Q: What chemical problem does this site pose for a binder?

A: It asks for two kinds of contact at once. One part of the surface is greasy, with a tryptophan, a proline, a leucine and a valine close to positively charged arginines. Another is a polar loop carrying a glutamine and an aspartate. A binder has to cover the first without wasting the charges on either. The target is a RING-type E3 ubiquitin transferase from Passeriformes, the songbird order, and the sequence may be one domain of it. RING domains help transfer ubiquitin onto other proteins. All structures and binding effects discussed here are computed, not measured.

Q: These are the sequences, each numbered sequentially along its chain, so the nanobody numbers are not from an antibody scheme.
Target: MPGRSLTTNSNCPICQDTCEDVASTLPCHHQFCLGCILRWTERNPVCPLCRRTIVTVQFSDHGEDDYLEASITVPEELLDTDCPLSPSISD
Starting nanobody: QVQLVESGGGLVQAGGSLRLSCAASGITVSEYNMAWYRQDPGKQRALVARIRSSGSIKYDDSVKGRFTISRDNAKNTVHLQMNSLKPEDTAVYYCNAVDQYRMDAYWGQGTQVTVSS

The predicted pose of the binder on its target:
Amino acid sequence: MPGRSLTTNSNCPICQDTCEDVASTLPCHHQFCLGCILRWTERNPVCPLCRRTIVTVQFSDHGEDDYLEASITVPEELLDTDCPLSPSISD
Amino acid sequence: QVQLVESGGGLVQAGGSLRLSCAASGITVSEYNMAWYRQDPGKQRALVARIRSSGSIKYDDSVKGRFTISRDNAKNTVHLQMNSLKPEDTAVYYCNAVDQYRMDAYWGQGTQVTVSS
Repeated sequence: MPGRSLTTNSNCPICQDTCEDVASTLPCHHQFCLGCILRWTERNPVCPLCRRTIVTVQFSDHGEDDYLEASITVPEELLDTDCPLSPSISD
Repeated sequence: QVQLVESGGGLVQAGGSLRLSCAASGITVSEYNMAWYRQDPGKQRALVARIRSSGSIKYDDSVKGRFTISRDNAKNTVHLQMNSLKPEDTAVYYCNAVDQYRMDAYWGQGTQVTVSS
């Protein structure tokens, strides 16, 4: 049975190189180099793999099980928060 | 407007070859990190081969020695030469372009590769 990471290399879609520090995005749960995704989201908070808006970046403290989170500043046009009663928008 | 258009997919017998092409407009391929990804049903896209703007090339281990990525700057096109094809190479193949400084990411529509025994 192949391992969980079939390619054995965590290739970052941004820099196209192996990740030294892996980060995961929420809500889409994609993985990138921590530095790459933090720099990416400073200007464009949209996931390069799936184009969903990134609201949180999770990463571990070098080999520990606990994780840290960075909240991403999202431009107001990408936040659908001015219509709290619309159930279709919360999908 | 940026557009990536893949071509060259199709049905081929095992052991055969295909050459995928990705014609780009609205960007200059030499300025982007260009890549080919594959997607199996129900799975995330997985890297097959990439060429960074620097010219540095990397392959997934499963295709090394069989696939070759190349870039034709004059035609603004990226290619994937796929040799010694196996049934497990069957997938939809996508061209991808990323500029990590402009924070732009683009994808083609995908081209189906089917390898029969």
Where does the starting binder touch the target?

A: In the model, binder Arg50 and Arg52 in CDR2 reach target Gln16 and Asp17, while CDR3 supplies Val98, Gln100, Met103 and Ala105. Ala105 lies against target Trp40 and Pro48, and framework Trp107 sits beside it on Pro48 and Leu49.

Q: If we swap in the Arg102→Glu/Ala105→Phe variant, both in CDR3, does the binder hold onto the target any differently?

A: Yes, it is predicted to hold on better, and it becomes the best design so far. Arg102 has no steady partner, whereas Glu102 forms a salt bridge with target Arg43. Ala105 touches target Trp40 and Pro48; Phe105 also reaches Val46 and Arg51. Opposite charge and a larger aromatic surface probably both suit this area, but the pair can't show how much each contributes.

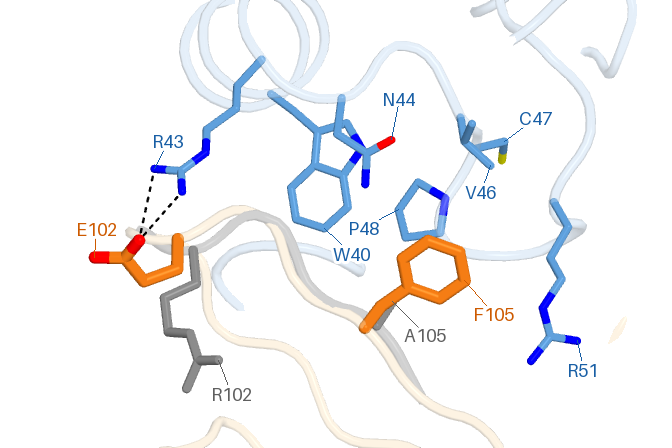
Close-up of Arg102→Glu/Ala105→Phe near target Trp40, Arg43, Val46, Pro48 and Arg51, with the old side chains gray, the new ones orange and the target's residues blue. Only one of the repeated predictions is pictured each time, with dashes for its possible hydrogen bonds; the text follows the consensus of the predictions, so the two can differ.

Q: I only have budget for variants that improve binding. Does Gln100→Arg/Glu102→Ala, also in CDR3, qualify?

A: It doesn't; predicted binding goes down by a large margin, and the best design so far stays. Gln100 rests on target Ile14 and Cys15, and Glu102 pairs with target Arg43. In the mutant, the model can't place either new side chain with confidence. Ala102 can't replace the lost negative charge, which may contribute, but the two mutations aren't separated.

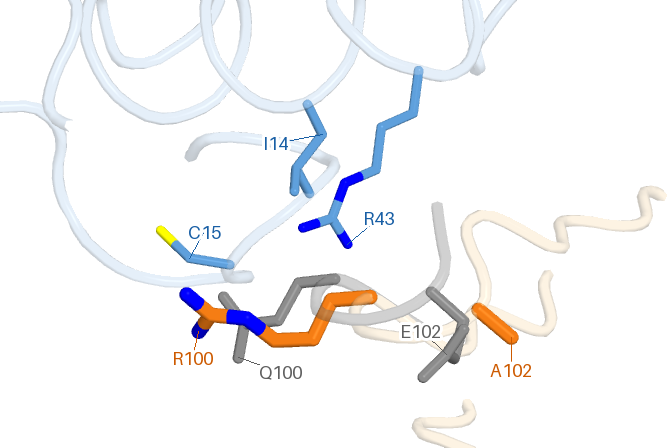
Close-up of Gln100→Arg/Glu102→Ala with target Ile14, Cys15 and Arg43.

Q: Could I trouble you to assess whether Arg52→Thr in CDR2 with Phe105→Ser in CDR3 turns this binder into a better or a worse one?

A: A much worse binder, by prediction, so it is dropped. Arg52 has a salt bridge with target Asp17 and packs on Gln16; Phe105 covers target Trp40, Val46, Pro48 and Arg51. The mutant has no reliable modelled pose. Thr has no charge for Asp17, and Ser is too small and polar to replace an aromatic ring, so either loss could plausibly matter.

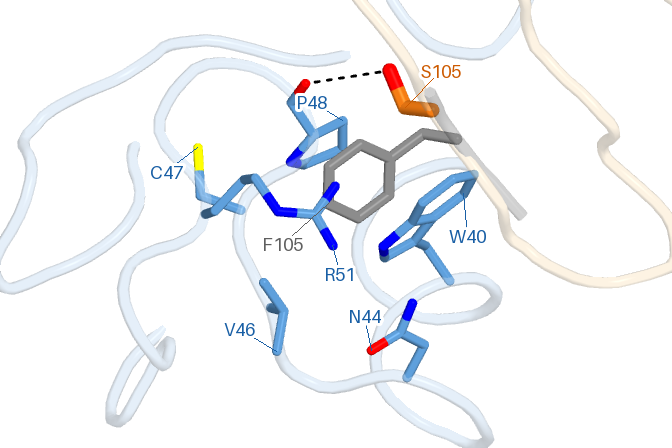
Close-up of Phe105→Ser with target Trp40, Val46, Pro48 and Arg51.

Q: If we swap in the Gln100→Phe/Phe105→Ile variant, does the binder hold onto the target any differently?

A: Yes, it is predicted to lose hold badly, and the best design so far is unchanged. The new Phe100 would face target Ile14 and Cys15, and Ile105 would face the Trp40 and Pro48 patch, but the model settles on no dependable placement. Ile lacks the aromatic ring of Phe, which may hurt, though the effect of Phe100 can't be told apart from it.

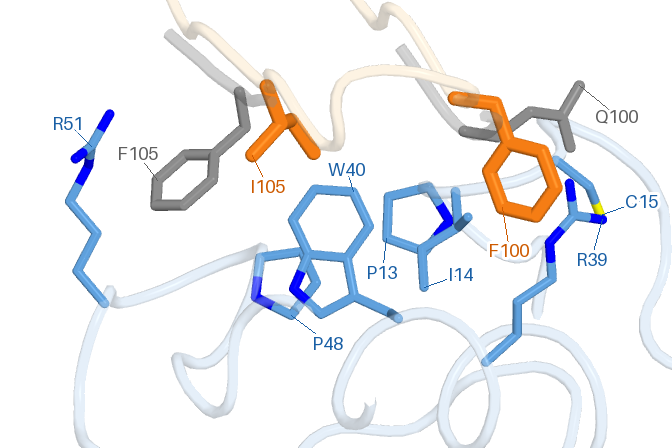
Close-up of Gln100→Phe/Phe105→Ile with target Ile14, Cys15, Trp40, Pro48 and Arg51.

Q: I only have budget for variants that improve binding. Does Arg50→Tyr in CDR2 with Phe105→Leu in CDR3 qualify?

A: It doesn't; computed binding drops sharply, and the mutant is set aside. Arg50 hydrogen-bonds to the backbone of target Gln16 and packs on that residue, while Phe105 covers the greasy patch. Once more the pose becomes uncertain, so there are no new contacts to interpret. Tyr gives up a positive charge and Leu gives up an aromatic ring; this pair doesn't say which counts.

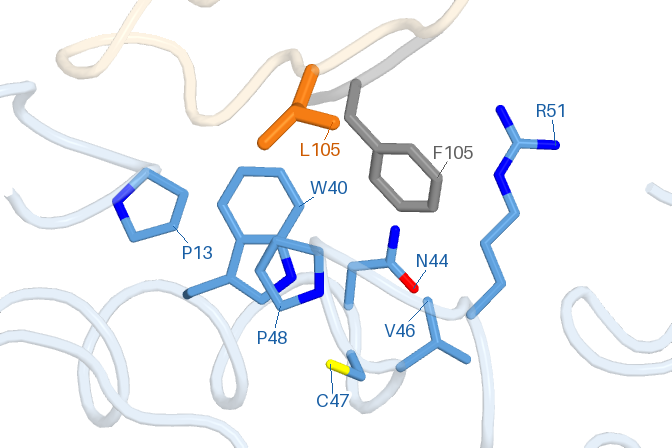
Close-up of Phe105→Leu with target Trp40, Val46, Pro48 and Arg51.

Q: Could I trouble you to assess whether Met103→Ala, in CDR3, turns this binder into a better or a worse one?

A: A better binder, according to the model, and the new best design so far. Met103 packs on target Arg39, Trp40 and Arg43, and its backbone hydrogen-bonds to Asn44. Ala103 gives up Arg39 but keeps the rest. Elsewhere, binder Lys58 gains a hydrogen bond to target Asn11, while Tyr37 and Trp107 each lose a packing contact. The contacts don't clearly explain the gain; a smaller side chain may simply fit better here.

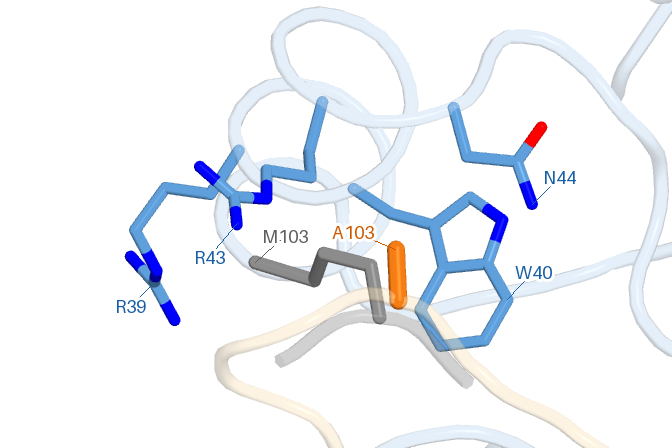
Close-up of Met103→Ala with target Arg39, Trp40, Arg43 and Asn44.

Q: If we swap in the Phe105→Leu variant, with no other mutation, does the binder hold onto the target any differently?

A: Yes, it is expected to lose much of its hold, so Phe105 stays. Leu105 still touches target Trp40 and Pro48 but no longer reaches Val46 or Arg51. Binder Asn96 gains a hydrogen bond to target Gln16, yet Lys58 loses its bond to Asn11 and Val98 its packing on Trp40. With only one mutation made, the drop belongs to position 105, and the smaller, non-aromatic side chain is the likely reason.

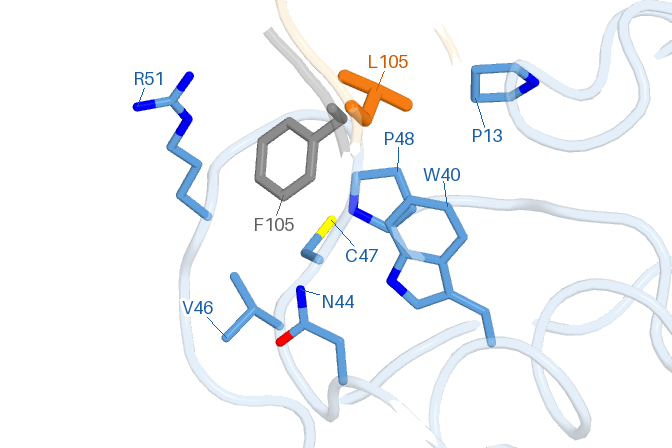
Close-up of Phe105→Leu with target Trp40, Val46, Pro48 and Arg51.

Q: I only have budget for variants that improve binding. Does Arg50→Leu, in CDR2, qualify?

A: It doesn't; predicted binding is flat, and Arg50 is kept. Arg50 has a salt bridge with target Asp17, a hydrogen bond to the backbone of Gln16 and packing on Gln16. Leu50 keeps only the packing. However, binder Tyr37, Lys58 and Asn96 all gain hydrogen bonds to Gln16, which may make up for the lost charge.

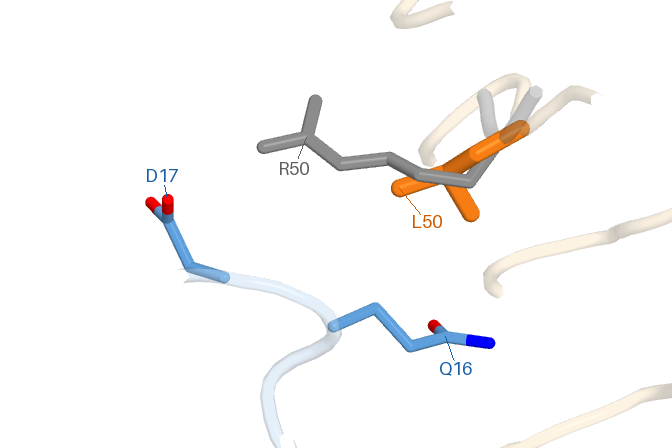
Close-up of Arg50→Leu with target Gln16 and Asp17.

Q: Could I trouble you to assess whether Asn33→Pro, in CDR1, turns this binder into a better or a worse one?

A: A worse binder, the prediction says, so it goes no further. Asn33 makes only marginal contact with target Ile14 and Gln16, and Pro33 makes no steady contact at all. Binder Tyr37 gains a hydrogen bond to Gln16 while Lys58 loses the one to Asn11. Pro lacks the polar side chain of Asn, which may be part of the cost, but the contacts explain it only thinly.

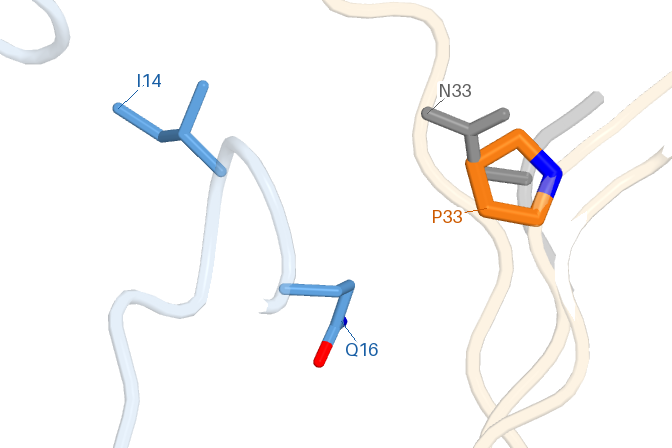
Close-up of Asn33→Pro with target Ile14 and Gln16.

Q: If we swap in the Tyr101→Phe/Phe105→Ile variant, both in CDR3, does the binder hold onto the target any differently?

A: Yes, it is predicted to lose hold by a wide margin, and the best design so far stands. Residue 101 only grazes target Arg43 before and after. Ile105 keeps Trp40 and Pro48 but loses Val46 and Arg51, and Val98 comes away from Trp40; Asn96 gains a hydrogen bond to Gln16. The loss of aromatic cover at 105 is the likelier cause, although the pair doesn't prove it.

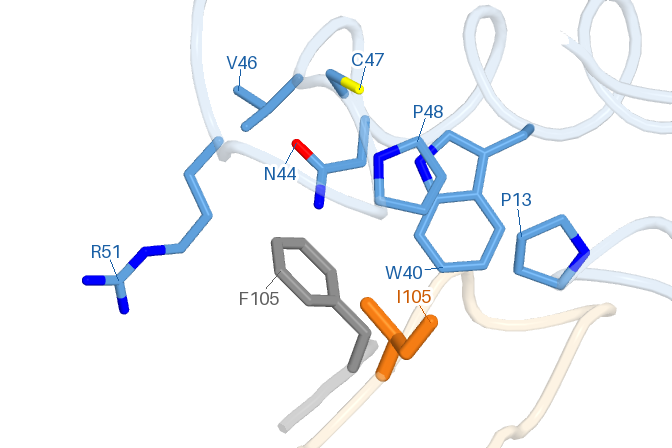
Close-up of Phe105→Ile with target Trp40, Val46, Pro48 and Arg51.

Q: I only have budget for variants that improve binding. Does Arg50→Tyr, on its own, qualify?

A: It doesn't; modelled binding goes down, and Arg50 remains. Tyr50 still packs on target Gln16 but loses the salt bridge with Asp17 and the hydrogen bond to the Gln16 backbone. Leu50 loses the same two contacts without a predicted penalty, so missing charge can't be the whole story. Unlike Leu50, Tyr50 brings no new hydrogen bonds elsewhere, which may be the difference.

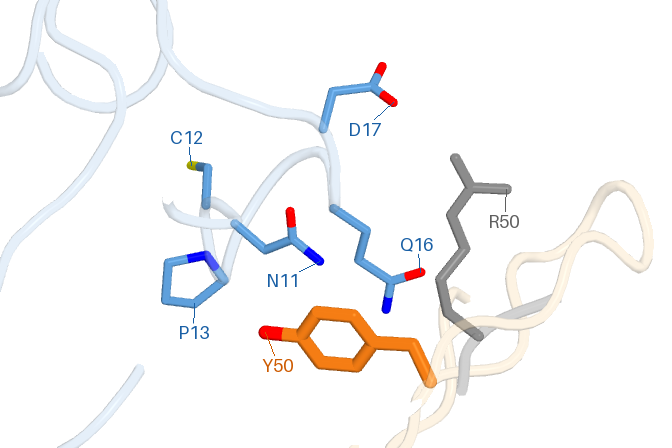
Close-up of Arg50→Tyr with target Gln16 and Asp17.

Q: Could I trouble you to assess whether Ala103→Thr, in CDR3, turns this binder into a better or a worse one?

A: A worse binder, as computed, so Ala103 is retained. Thr103 keeps the packing on target Trp40 and Arg43 and the backbone hydrogen bond to Asn44, and even adds packing on Asn44. The contact list therefore doesn't account for the drop. Thr is larger than Ala, so crowding is one possible reason.

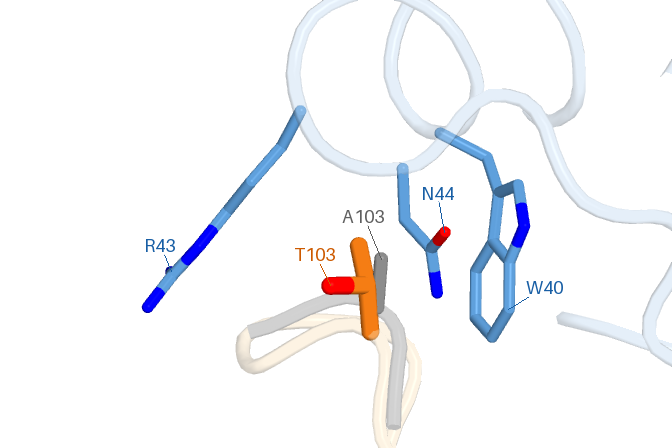
Close-up of Ala103→Thr with target Trp40, Arg43 and Asn44.

Q: If we swap in the Ala35→Pro variant, in CDR1, does the binder hold onto the target any differently?

A: Yes, it is predicted to hold on better, and it becomes the best design so far. Ala35 only brushes target Gln16, whereas Pro35 packs on it, and neighboring Asn33 gains a hydrogen bond to the same residue. The larger nonpolar surface of Pro probably helps.

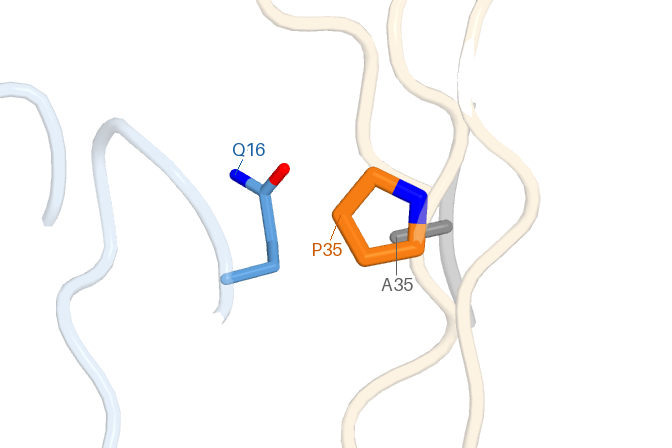
Close-up of Ala35→Pro with target Gln16.

Q: I only have budget for variants that improve binding. Does Gln100→Asn/Phe105→Leu, both in CDR3, qualify?

A: It doesn't; predicted binding falls steeply, and the mutant is rejected. Asn100 packs on target Ile14 just as Gln100 does. Leu105 loses Val46 and Arg51, and Trp107 loses both its hydrogen bond to the Pro48 backbone and its packing on Leu49. Tyr101 gains packing on Arg39. Phe105→Leu alone is already costly in an earlier background, so it is the likelier culprit, but Asn100 isn't cleared.

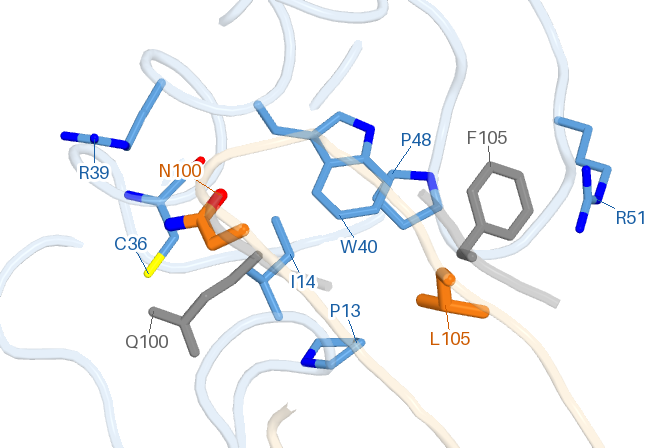
Close-up of Gln100→Asn/Phe105→Leu with target Ile14, Arg39, Trp40, Pro48 and Arg51.

Q: Could I trouble you to assess whether Arg50→Phe, in CDR2, turns this binder into a better or a worse one?

A: A worse binder, by prediction, so Arg50 stays. Phe50 packs on target Gln16 but has neither the salt bridge with Asp17 nor the hydrogen bond to the Gln16 backbone, and binder Leu47 loses its packing on Gln16. An uncharged ring probably can't replace what Arg offers this polar loop.

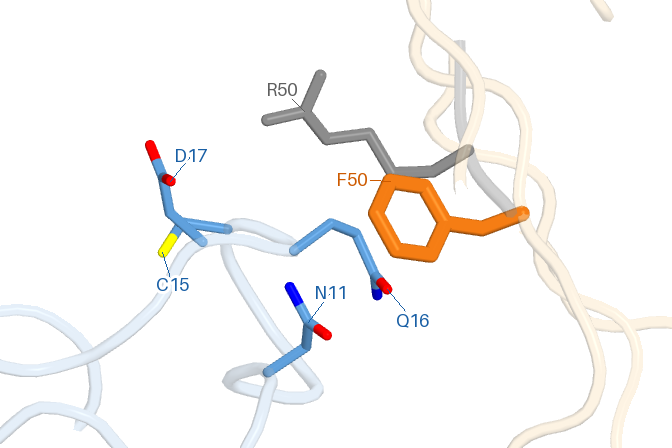
Close-up of Arg50→Phe with target Asn11, Gln16 and Asp17.

Q: If we swap in the Arg52→Lys/Ala103→Gly variant, in CDR2 and CDR3, does the binder hold onto the target any differently?

A: Not really; the prediction is about the same, so the best design so far is kept. Lys52 preserves both the salt bridge with target Asp17 and the hydrogen bond to the Cys15 backbone, as its matching positive charge would suggest. Gly103 loses the packing on Trp40 and Asn44 but keeps the backbone hydrogen bond to Asn44. Lys58 loses its salt bridge with Asp17. Small opposing effects could be hidden in the pair.

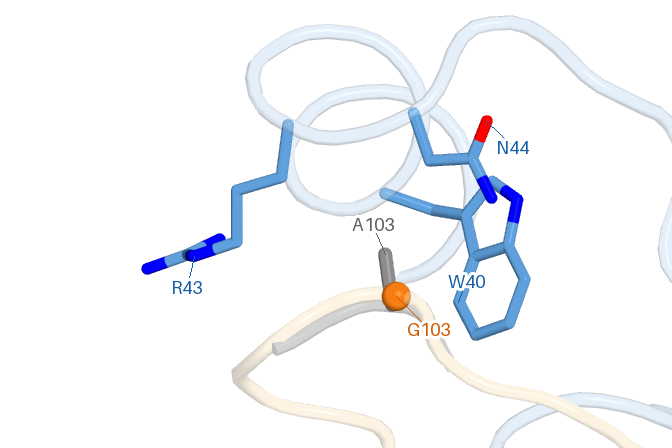
Close-up of Ala103→Gly with target Trp40, Arg43 and Asn44.

Q: I only have budget for variants that improve binding. Does Gln100→Glu, in CDR3, qualify?

A: It doesn't; computed binding is flat, and Gln100 stays. Glu100 still packs on target Ile14 and adds Cys15. The two side chains are close in size, which fits the small effect, and the added negative charge finds no recorded partner.

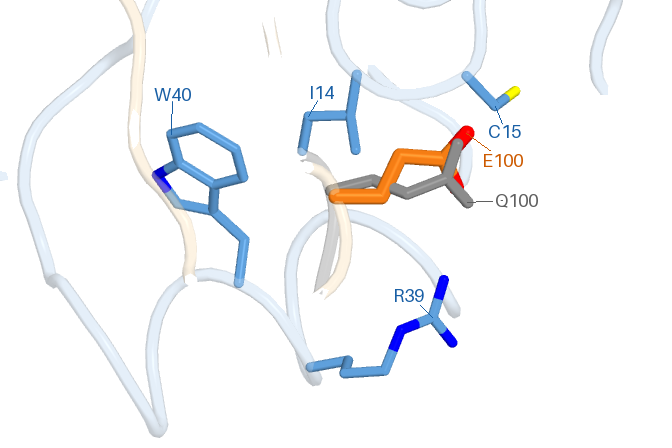
Close-up of Gln100→Glu with target Ile14 and Cys15.

Q: Could I trouble you to assess whether Asp104→Glu, in CDR3, turns this binder into a better or a worse one?

A: Neither; it is predicted to stay comparable, so it isn't carried forward. Both acids only skim target Trp40 and carry the same charge. Phe105 gains packing on Cys47, while Arg50 loses its hydrogen bond to the Gln16 backbone.

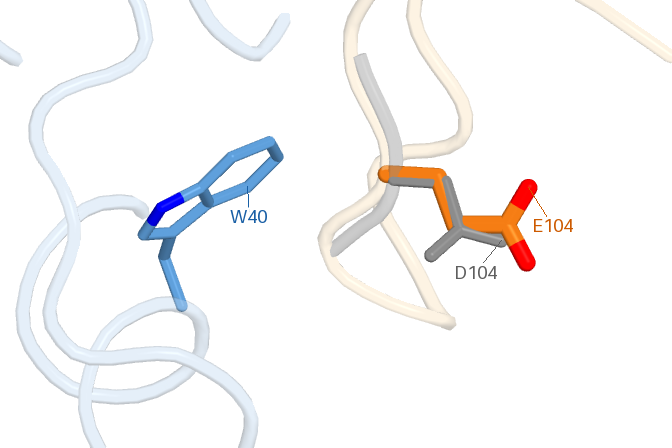
Close-up of Asp104→Glu with target Trp40.

Q: Which design is the overall best, then?

A: It is the one carrying Ala35→Pro, Arg102→Glu, Met103→Ala and Ala105→Phe, and it is predicted to bind far better than the start.
Final nanobody: QVQLVESGGGLVQAGGSLRLSCAASGITVSEYNMPWYRQDPGKQRALVARIRSSGSIKYDDSVKGRFTISRDNAKNTVHLQMNSLKPEDTAVYYCNAVDQYEADFYWGQGTQVTVSS

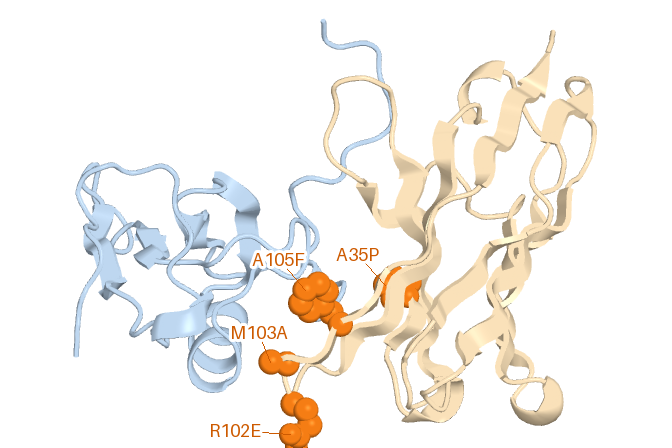
The whole final complex, with the target pale blue, the binder pale orange and the side chains that differ from the start as orange spheres.

Q: What does this target want from a binder?

A: The predictions favor a large aromatic side chain at binder position 105, covering target Trp40, Val46, Pro48 and Arg51. Leu alone there is costly, and Ile and Ser appear only in failing pairs. Position 103 favors a small residue: Ala does better than Met or Thr, and Gly is tolerated alongside Lys52. At 102, Glu suits target Arg43, though its benefit is never isolated from that of Phe105.

Facing target Gln16 and Asp17, Arg50 is a sound choice; Leu matches it, but Tyr and Phe are best avoided. Position 52 seems to want a positive charge, since Lys is tolerated in a pair and Thr appears only in a failing one. In CDR1, Pro is favored at 35 but not at 33, where Asn is better kept. Position 100 accepts Gln or Glu against target Ile14, while Arg, Phe and Asn remain unresolved because each is tried only in a failing pair. Position 104 accepts either acid.